Biochemist: The target is an HTH arsR-type domain-containing protein.

Target sequence: MGATKTDLFTKEQNDMANMAKALGHPARIAILQYLVKKNACVCGDLVEELGLAQATTSQHLKELKTAGLIQGTIEGASVCYCIDPKVWKQYQQLFSGFFQDVDLLKSCC

Starting minibinder: HLTKEEKREIRIAKLQKDAAYYNKPLMYHFYRVEYYDSLIRKLEKNIDNLSKKEKKAYKYYKKQYKYHNKRYDHYLVLYTKAENEIKELRK

Co-folded model of the target and the binder:
Amino acid sequence: MGATKTDLFTKEQNDMANMAKALGHPARIAILQYLVKKNACVCGDLVEELGLAQATTSQHLKELKTAGLIQGTIEGASVCYCIDPKVWKQYQQLFSGFFQDVDLLKSCC
Amino acid sequence: HLTKEEKREIRIAKLQKDAAYYNKPLMYHFYRVEYYDSLIRKLEKNIDNLSKKEKKAYKYYKKQYKYHNKRYDHYLVLYTKAENEIKELRK
């Protein structure tokens, strides 16, 4: 537990930071975009679709699972990955609220 | 006899073979972690109402998850070390 997480900052600030960290790698963005494009659980070899080494892909999948953005399920001998729609909506709502409009009439200073 | 560049290429090739060797047990344990995680999550949906048989299975699945996660981490360290050395040699 780092000093920056619990003692000085709100729950929302810590949640935002953790969510940003989960998205803070282009491979994880690519995985999420691929899953969104498929709009379904993806079984089989994400490696071939993404051009990443299996070990690298597995590490990023573990990171995304820990963040709650995806869930793994077993179908036969394969692992299938799906976006968790509840967590996806939480990310959407939190980031939308964070990037609220700024007053453009006062932006020049 | 061999140039510095040729020695570097030979070393990179050796590290690539090491990474490929570690990738096999790494991915095996990754699958086992995902497998037991799936079984654990199914039971946790009804955690307060598990039968005796399900409680025994739950303990077994958590033990297996922990074992395979440790093995995954072990091979990930070895794999990553090989990959990082390749990166350093290619600078």

Structural biologist: All the structures and binding outcomes we discuss are computed predictions, not measurements.

Biochemist: How does the binder mutation N69I fare?

Structural biologist: It is expected to be a far weaker binder than the start, which remains the incumbent. N69, on helix 2, hydrogen-bonds to target K62. Isoleucine's side chain cannot do that, a plausible cause, although the candidate has no reliable predicted placement.

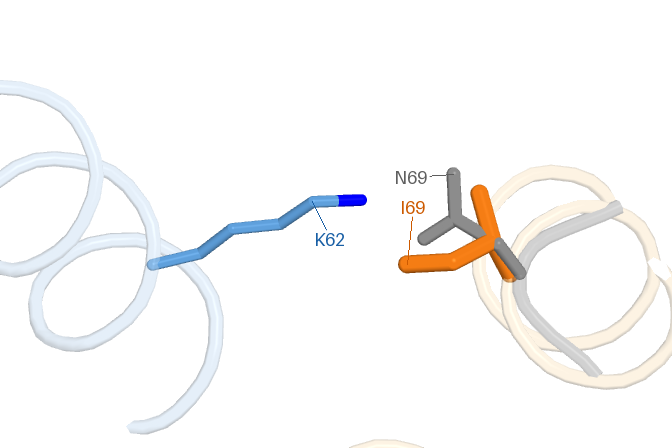
N69I overlaid on the earlier pose near target K62, with the old side chain gray, the new orange and target residues blue. These views use one predicted model apiece and draw its polar contacts as dashes; the text counts only contacts that most of the models share.

Biochemist: What about M27Y/R41S?

Structural biologist: Far inferior by the score. On helix 1, M27 rests against target Q54 and S58, while R41 only grazes target Q71. A rigid ring may fit poorly where flexible methionine sits, but the docking is uncertain and neither mutation is isolated.

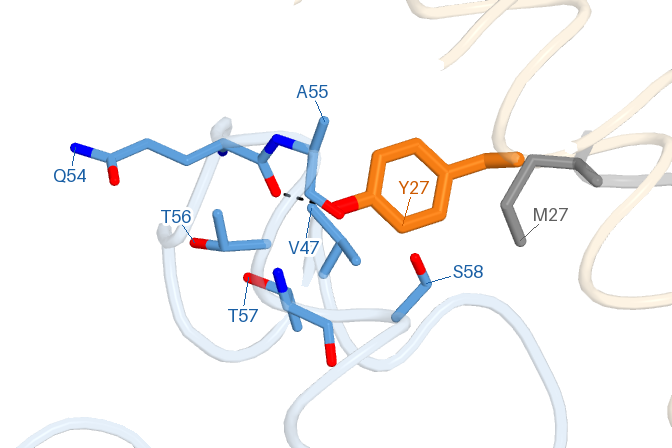
M27Y beside target V47, Q54 and S58.

Biochemist: And Q16E/N23D/Y72N?

Structural biologist: This candidate is expected to be a much weaker binder. Q16 has no lasting contact, but N23 hydrogen-bonds to target Q54 and the A55 backbone. Y72 hydrogen-bonds to target S58 and the Q59 backbone, and leans on K62. Aspartate lacks N23's donor and asparagine lacks Y72's reach, so either could explain why no convincing complex emerges.

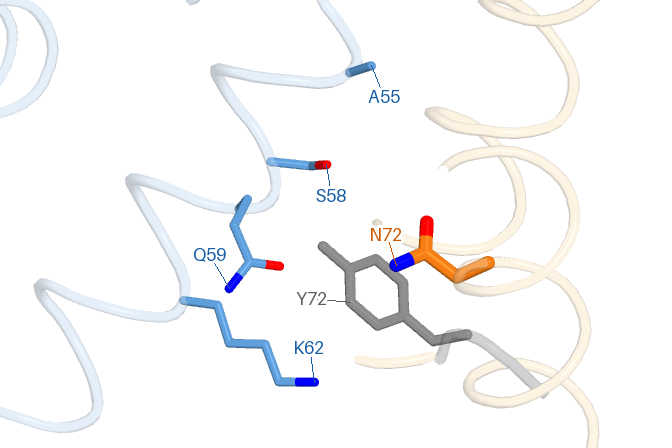
Y72N among target S58, Q59 and K62.

Biochemist: What does L26M/N69Q do?

Structural biologist: By the score it is far inferior, with an unsettled pose. In the incumbent, L26 covers target A55 and N69 bonds to target K62. Both replacements keep similar chemistry but reach farther, so spacing may matter at one or both.

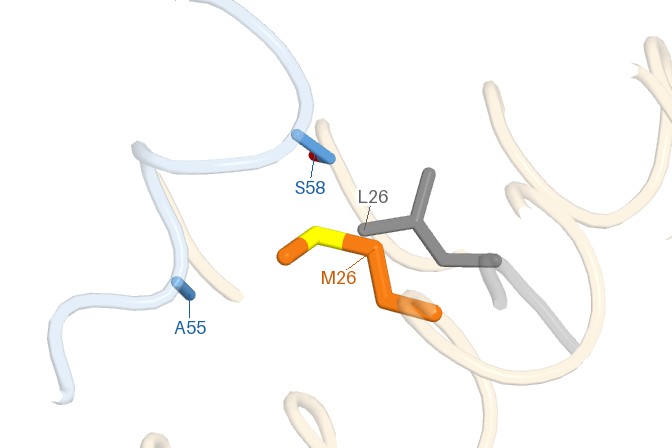
L26M near target A55 and S58.

Biochemist: How about F30K/Y31F/Y72Q?

Structural biologist: A much weaker binder is expected, and its contacts are unresolved. F30 lies against target S58 and L61, and Y31 against target V79. The mutations put charge beside a hydrophobic leucine, remove Y31's hydroxyl and discard Y72's ring; their effects cannot be separated.

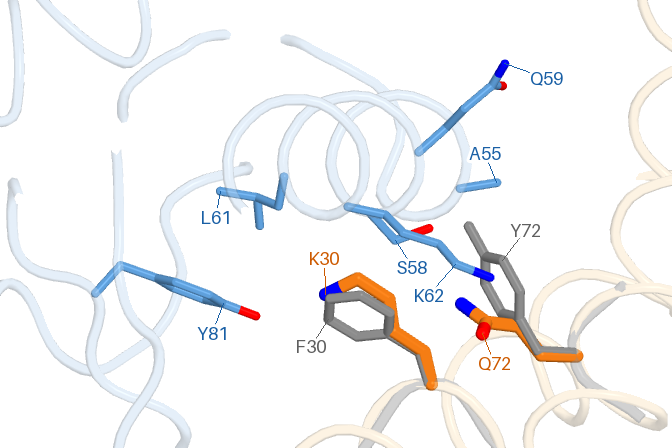
F30K/Y72Q overlaid on the earlier pose near target S58, L61 and K62.

Biochemist: And M27Q alone?

Structural biologist: It is inferior by the score. Glutamine still touches target Q54 and adds hydrogen bonds to its backbone and to target S58. However, binder Y72 loses its bond to S58, and binder Y35 leaves target I74. Glutamine may compete for the serine: a new hydrogen bond can cost an existing one.

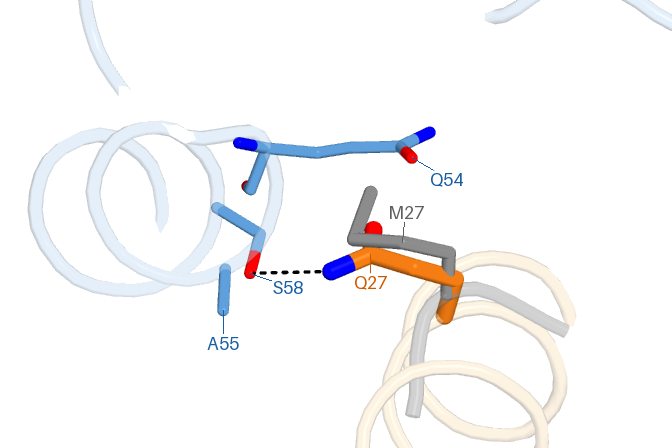
M27Q beside target Q54, A55 and S58.

Biochemist: What happens with L26K/Y72Q?

Structural biologist: It is expected to be a far weaker binder. Lysine brings charge to a nonpolar contact with target A55, and glutamine cannot reproduce tyrosine's flat face against target K62. Either could hurt, but there is no trustworthy pose to inspect.

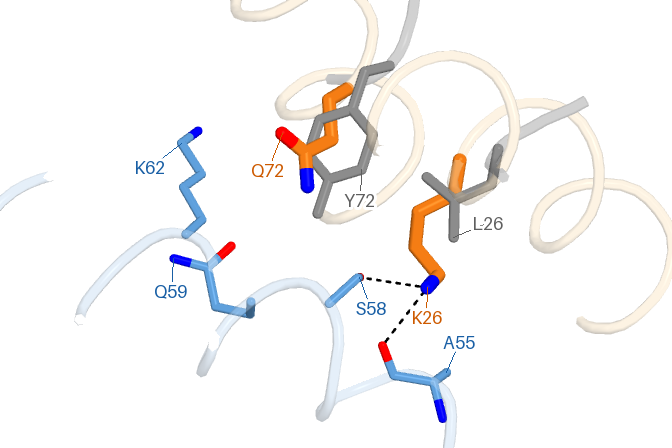
L26K/Y72Q with target A55, S58, Q59 and K62.

Biochemist: And E9Q/Y72H?

Structural biologist: The score rates it far inferior, and its placement is doubtful. E9 makes no persistent contact, so suspicion falls on position 72. Histidine keeps a ring, but may be too short to make tyrosine's hydrogen bonds.

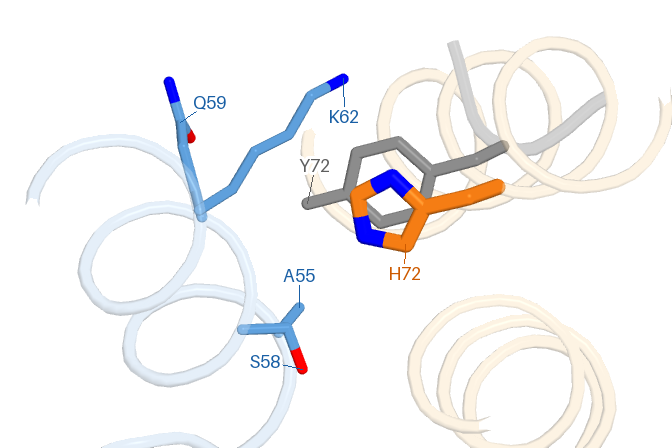
Y72H near target S58, Q59 and K62.

Biochemist: What does Y72T do by itself?

Structural biologist: It is expected to give a much weaker binder, with no dependable docking. This isolates position 72. Threonine retains a hydroxyl, but close to the backbone, suggesting that engaging target S58, Q59 and K62 together takes tyrosine's size and shape.

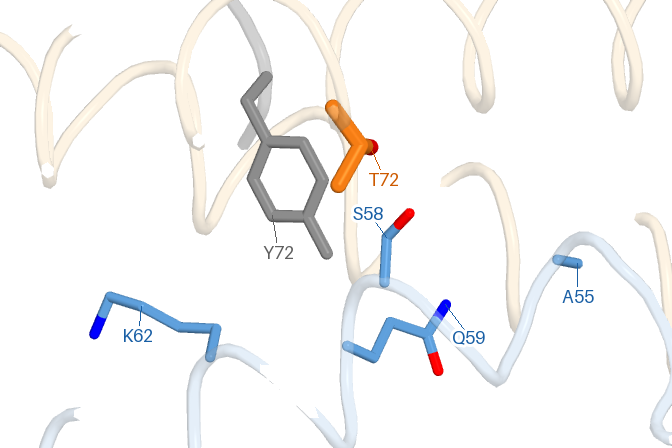
Y72T near target S58, Q59 and K62.

Biochemist: And Y31K?

Structural biologist: Far inferior by the score. Y31's ring contacts target V79, and charged, flexible lysine is presumably a poor partner for that nonpolar side chain. Where the lysine ends up is unclear.

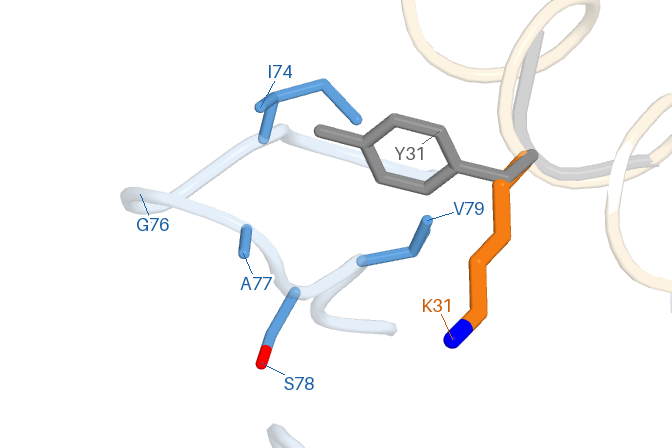
Y31K overlaid on the earlier pose near target I74 and V79.

Biochemist: What about E44D/N69D?

Structural biologist: It is expected to be a stronger binder and becomes the incumbent. Position 44 has no stable contact before or after. At 69, the hydrogen bond to target K62 becomes a salt bridge, alongside the one from binder D73. Adding complementary charge while keeping asparagine's size is the likely benefit, though the mutations come only as a pair.

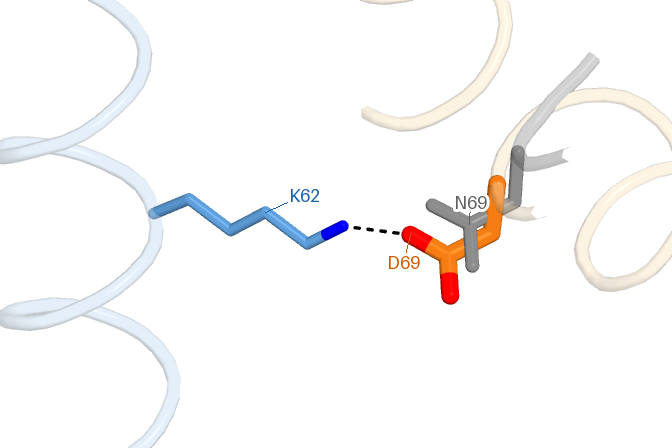
N69D beside target K62.

Biochemist: How does S38W fare on that background?

Structural biologist: It is superior by the score and is carried forward too. S38, on helix 1, scarcely reaches target I74, whereas tryptophan lies against both T73 and I74. Its broad ring probably buries surface that serine leaves open.

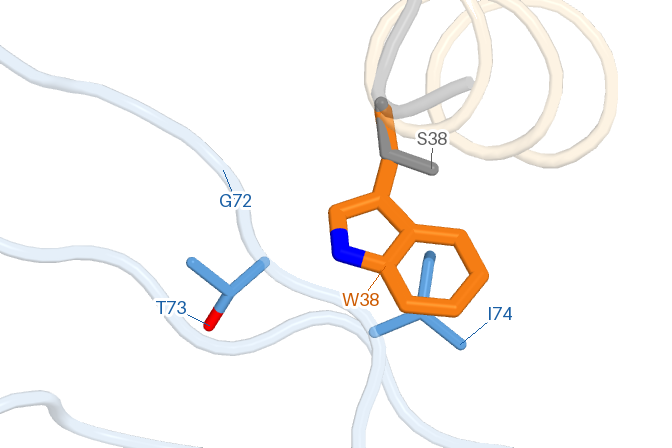
S38W beside target G72, T73 and I74.

Biochemist: And F30T/Y72L?

Structural biologist: A far weaker binder is expected, without a credible bound arrangement. Both rings flanking target S58 give way to smaller side chains. That probably loosens packing on target L61 and K62, and leucine cannot supply tyrosine's hydrogen bonds.

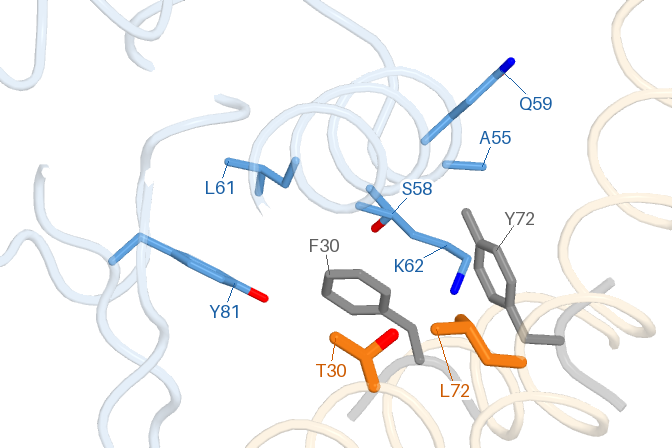
F30T/Y72L among target S58, Q59, L61 and K62.

Biochemist: What of L26V/L76Y/Y79F?

Structural biologist: This candidate is superior by the score, so all three mutations join the incumbent. V26 keeps the contact with target A55, Y76 keeps that with target Q59, and F79 touches target A53 as well as A55. Binder N23 recovers its starting bond to the A55 backbone, and binder Y72 gains one to Q59. The fit may be snugger, but no single mutation can take credit.

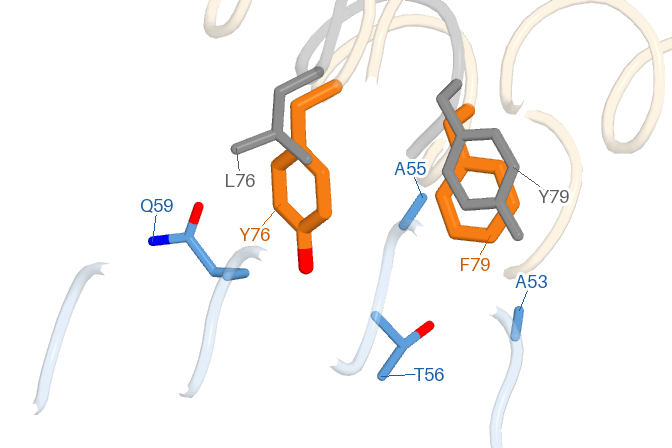
L76Y/Y79F with target A53, A55 and Q59.

Biochemist: And R41L?

Structural biologist: It is expected to be a weaker binder. In the incumbent, R41 hydrogen-bonds to the backbone of target G72. Leucine makes no sustained contact, and binder E34 also loses a hydrogen bond to target Y81. Arginine's long reach and polar tip seem useful here.

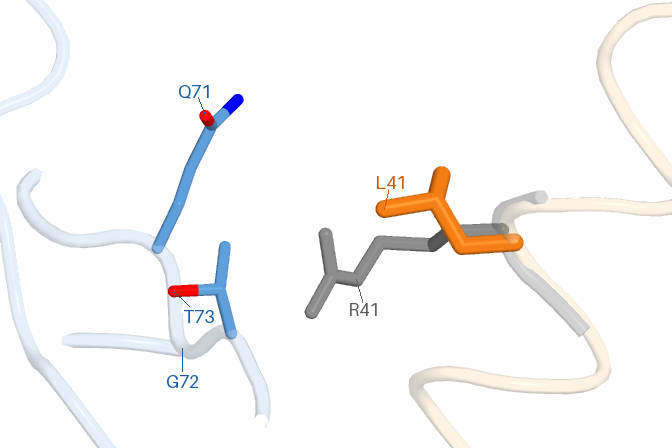
R41L near target Q71, G72 and T73.

Biochemist: How about M27W/Y31T/F79M?

Structural biologist: By the score, far inferior. W27 adds target V47 to its contacts and T31 still meets target V79, but M79 loses target A53. Binder N23 loses its bond to target Q54, Y72 leaves target K62, and R41 approaches the like-charged target K65. The added bulk may shift the interface, though any of the mutations could contribute.

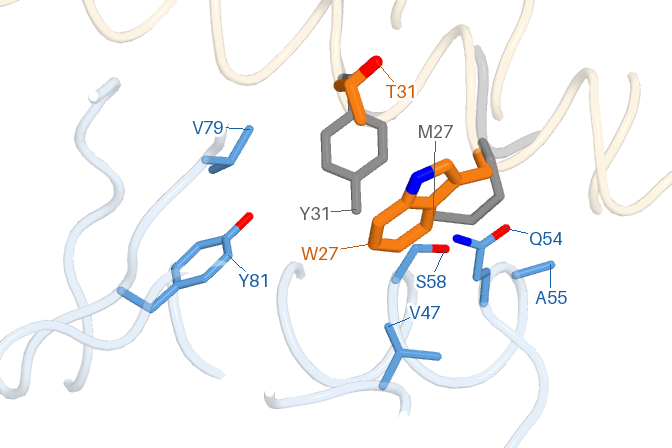
M27W/Y31T with target V47, Q54, S58 and V79.

Biochemist: What does R41M/Y76R do?

Structural biologist: It is expected to be a much weaker binder. R76 stays against target Q59 and adds a hydrogen bond, while M41 merely brushes target G72, losing the backbone bond. That loss echoes R41L, but the contacts do not fully explain the larger drop.

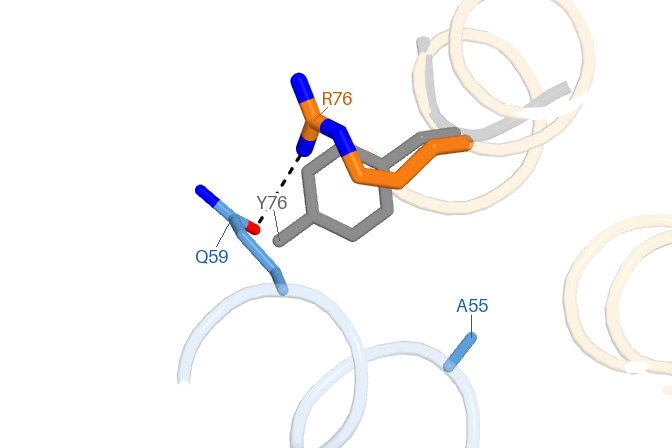
Y76R near target A55 and Q59.

Biochemist: And D69L/F79N?

Structural biologist: It is far inferior by the score. L69 gives up the salt bridge to target K62, and N79 keeps target A55 but loses A53. Binder N23, F30 and Y35 gain some packing, yet E34 no longer rests on target Y81, and the hydrogen bonds from N23 to target Q54 and R41 to target G72 disappear. The losses apparently outweigh the gains.

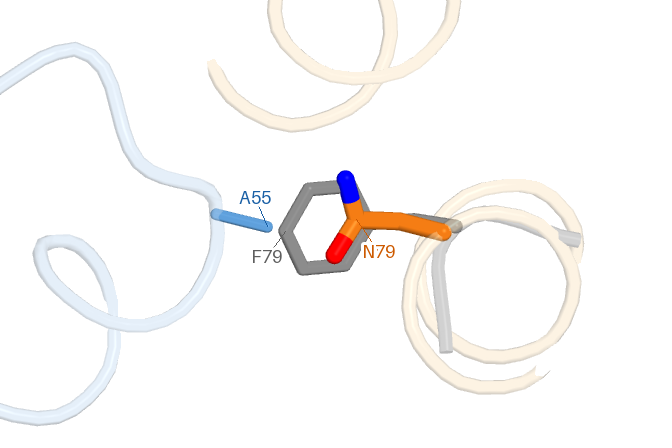
F79N near target A55, with the old binder overlaid on the new pose.

Biochemist: Which design is best overall?

Structural biologist: The incumbent carrying L26V/S38W/E44D/N69D/L76Y/Y79F. It is expected to be a far stronger binder than the start, and its interface is predicted with confidence.

Final sequence: HLTKEEKREIRIAKLQKDAAYYNKPVMYHFYRVEYYDWLIRKLDKNIDNLSKKEKKAYKYYKKQYKYHDKRYDHYYVLFTKAENEIKELRK

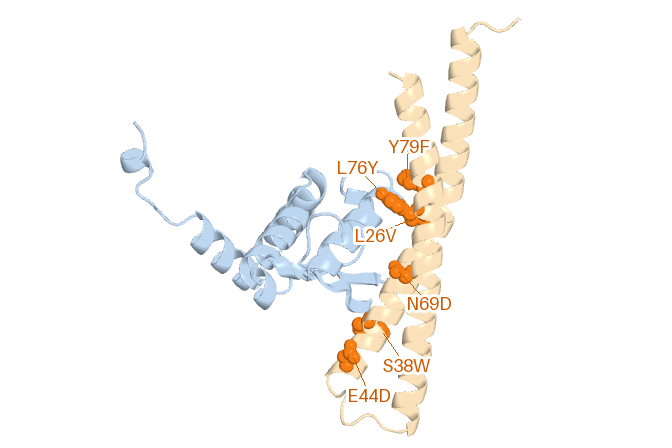
The final complex, with the target pale blue, the binder pale orange and side chains that differ from the start as orange spheres.

Biochemist: So what does this target want from a binder?

Structural biologist: The predictions favor an aromatic center: binder Y72 engaging target S58, Q59 and K62, F30 against target S58 and L61, and Y31 on target V79. They favor acids facing the target's lysines, with D69 and D73 at K62, and E34 and D37 at K65, although only position 69 among those is varied.

At one end, they favor broad W38 on target I74 and R41 bonding to the target's G72 backbone. Toward the other, they favor N23 hydrogen-bonding to target Q54 and A55, flexible M27 beside it, nonpolar V26 and F79 around target A55, and Y76 on target Q59, with several of these supported only in combination.

They disfavor smaller residues at 72, lysine at 31, tyrosine, tryptophan or glutamine at 27, and nonpolar replacements at 41 or 69. An added contact is worth judging by what it displaces elsewhere in the modelled interface.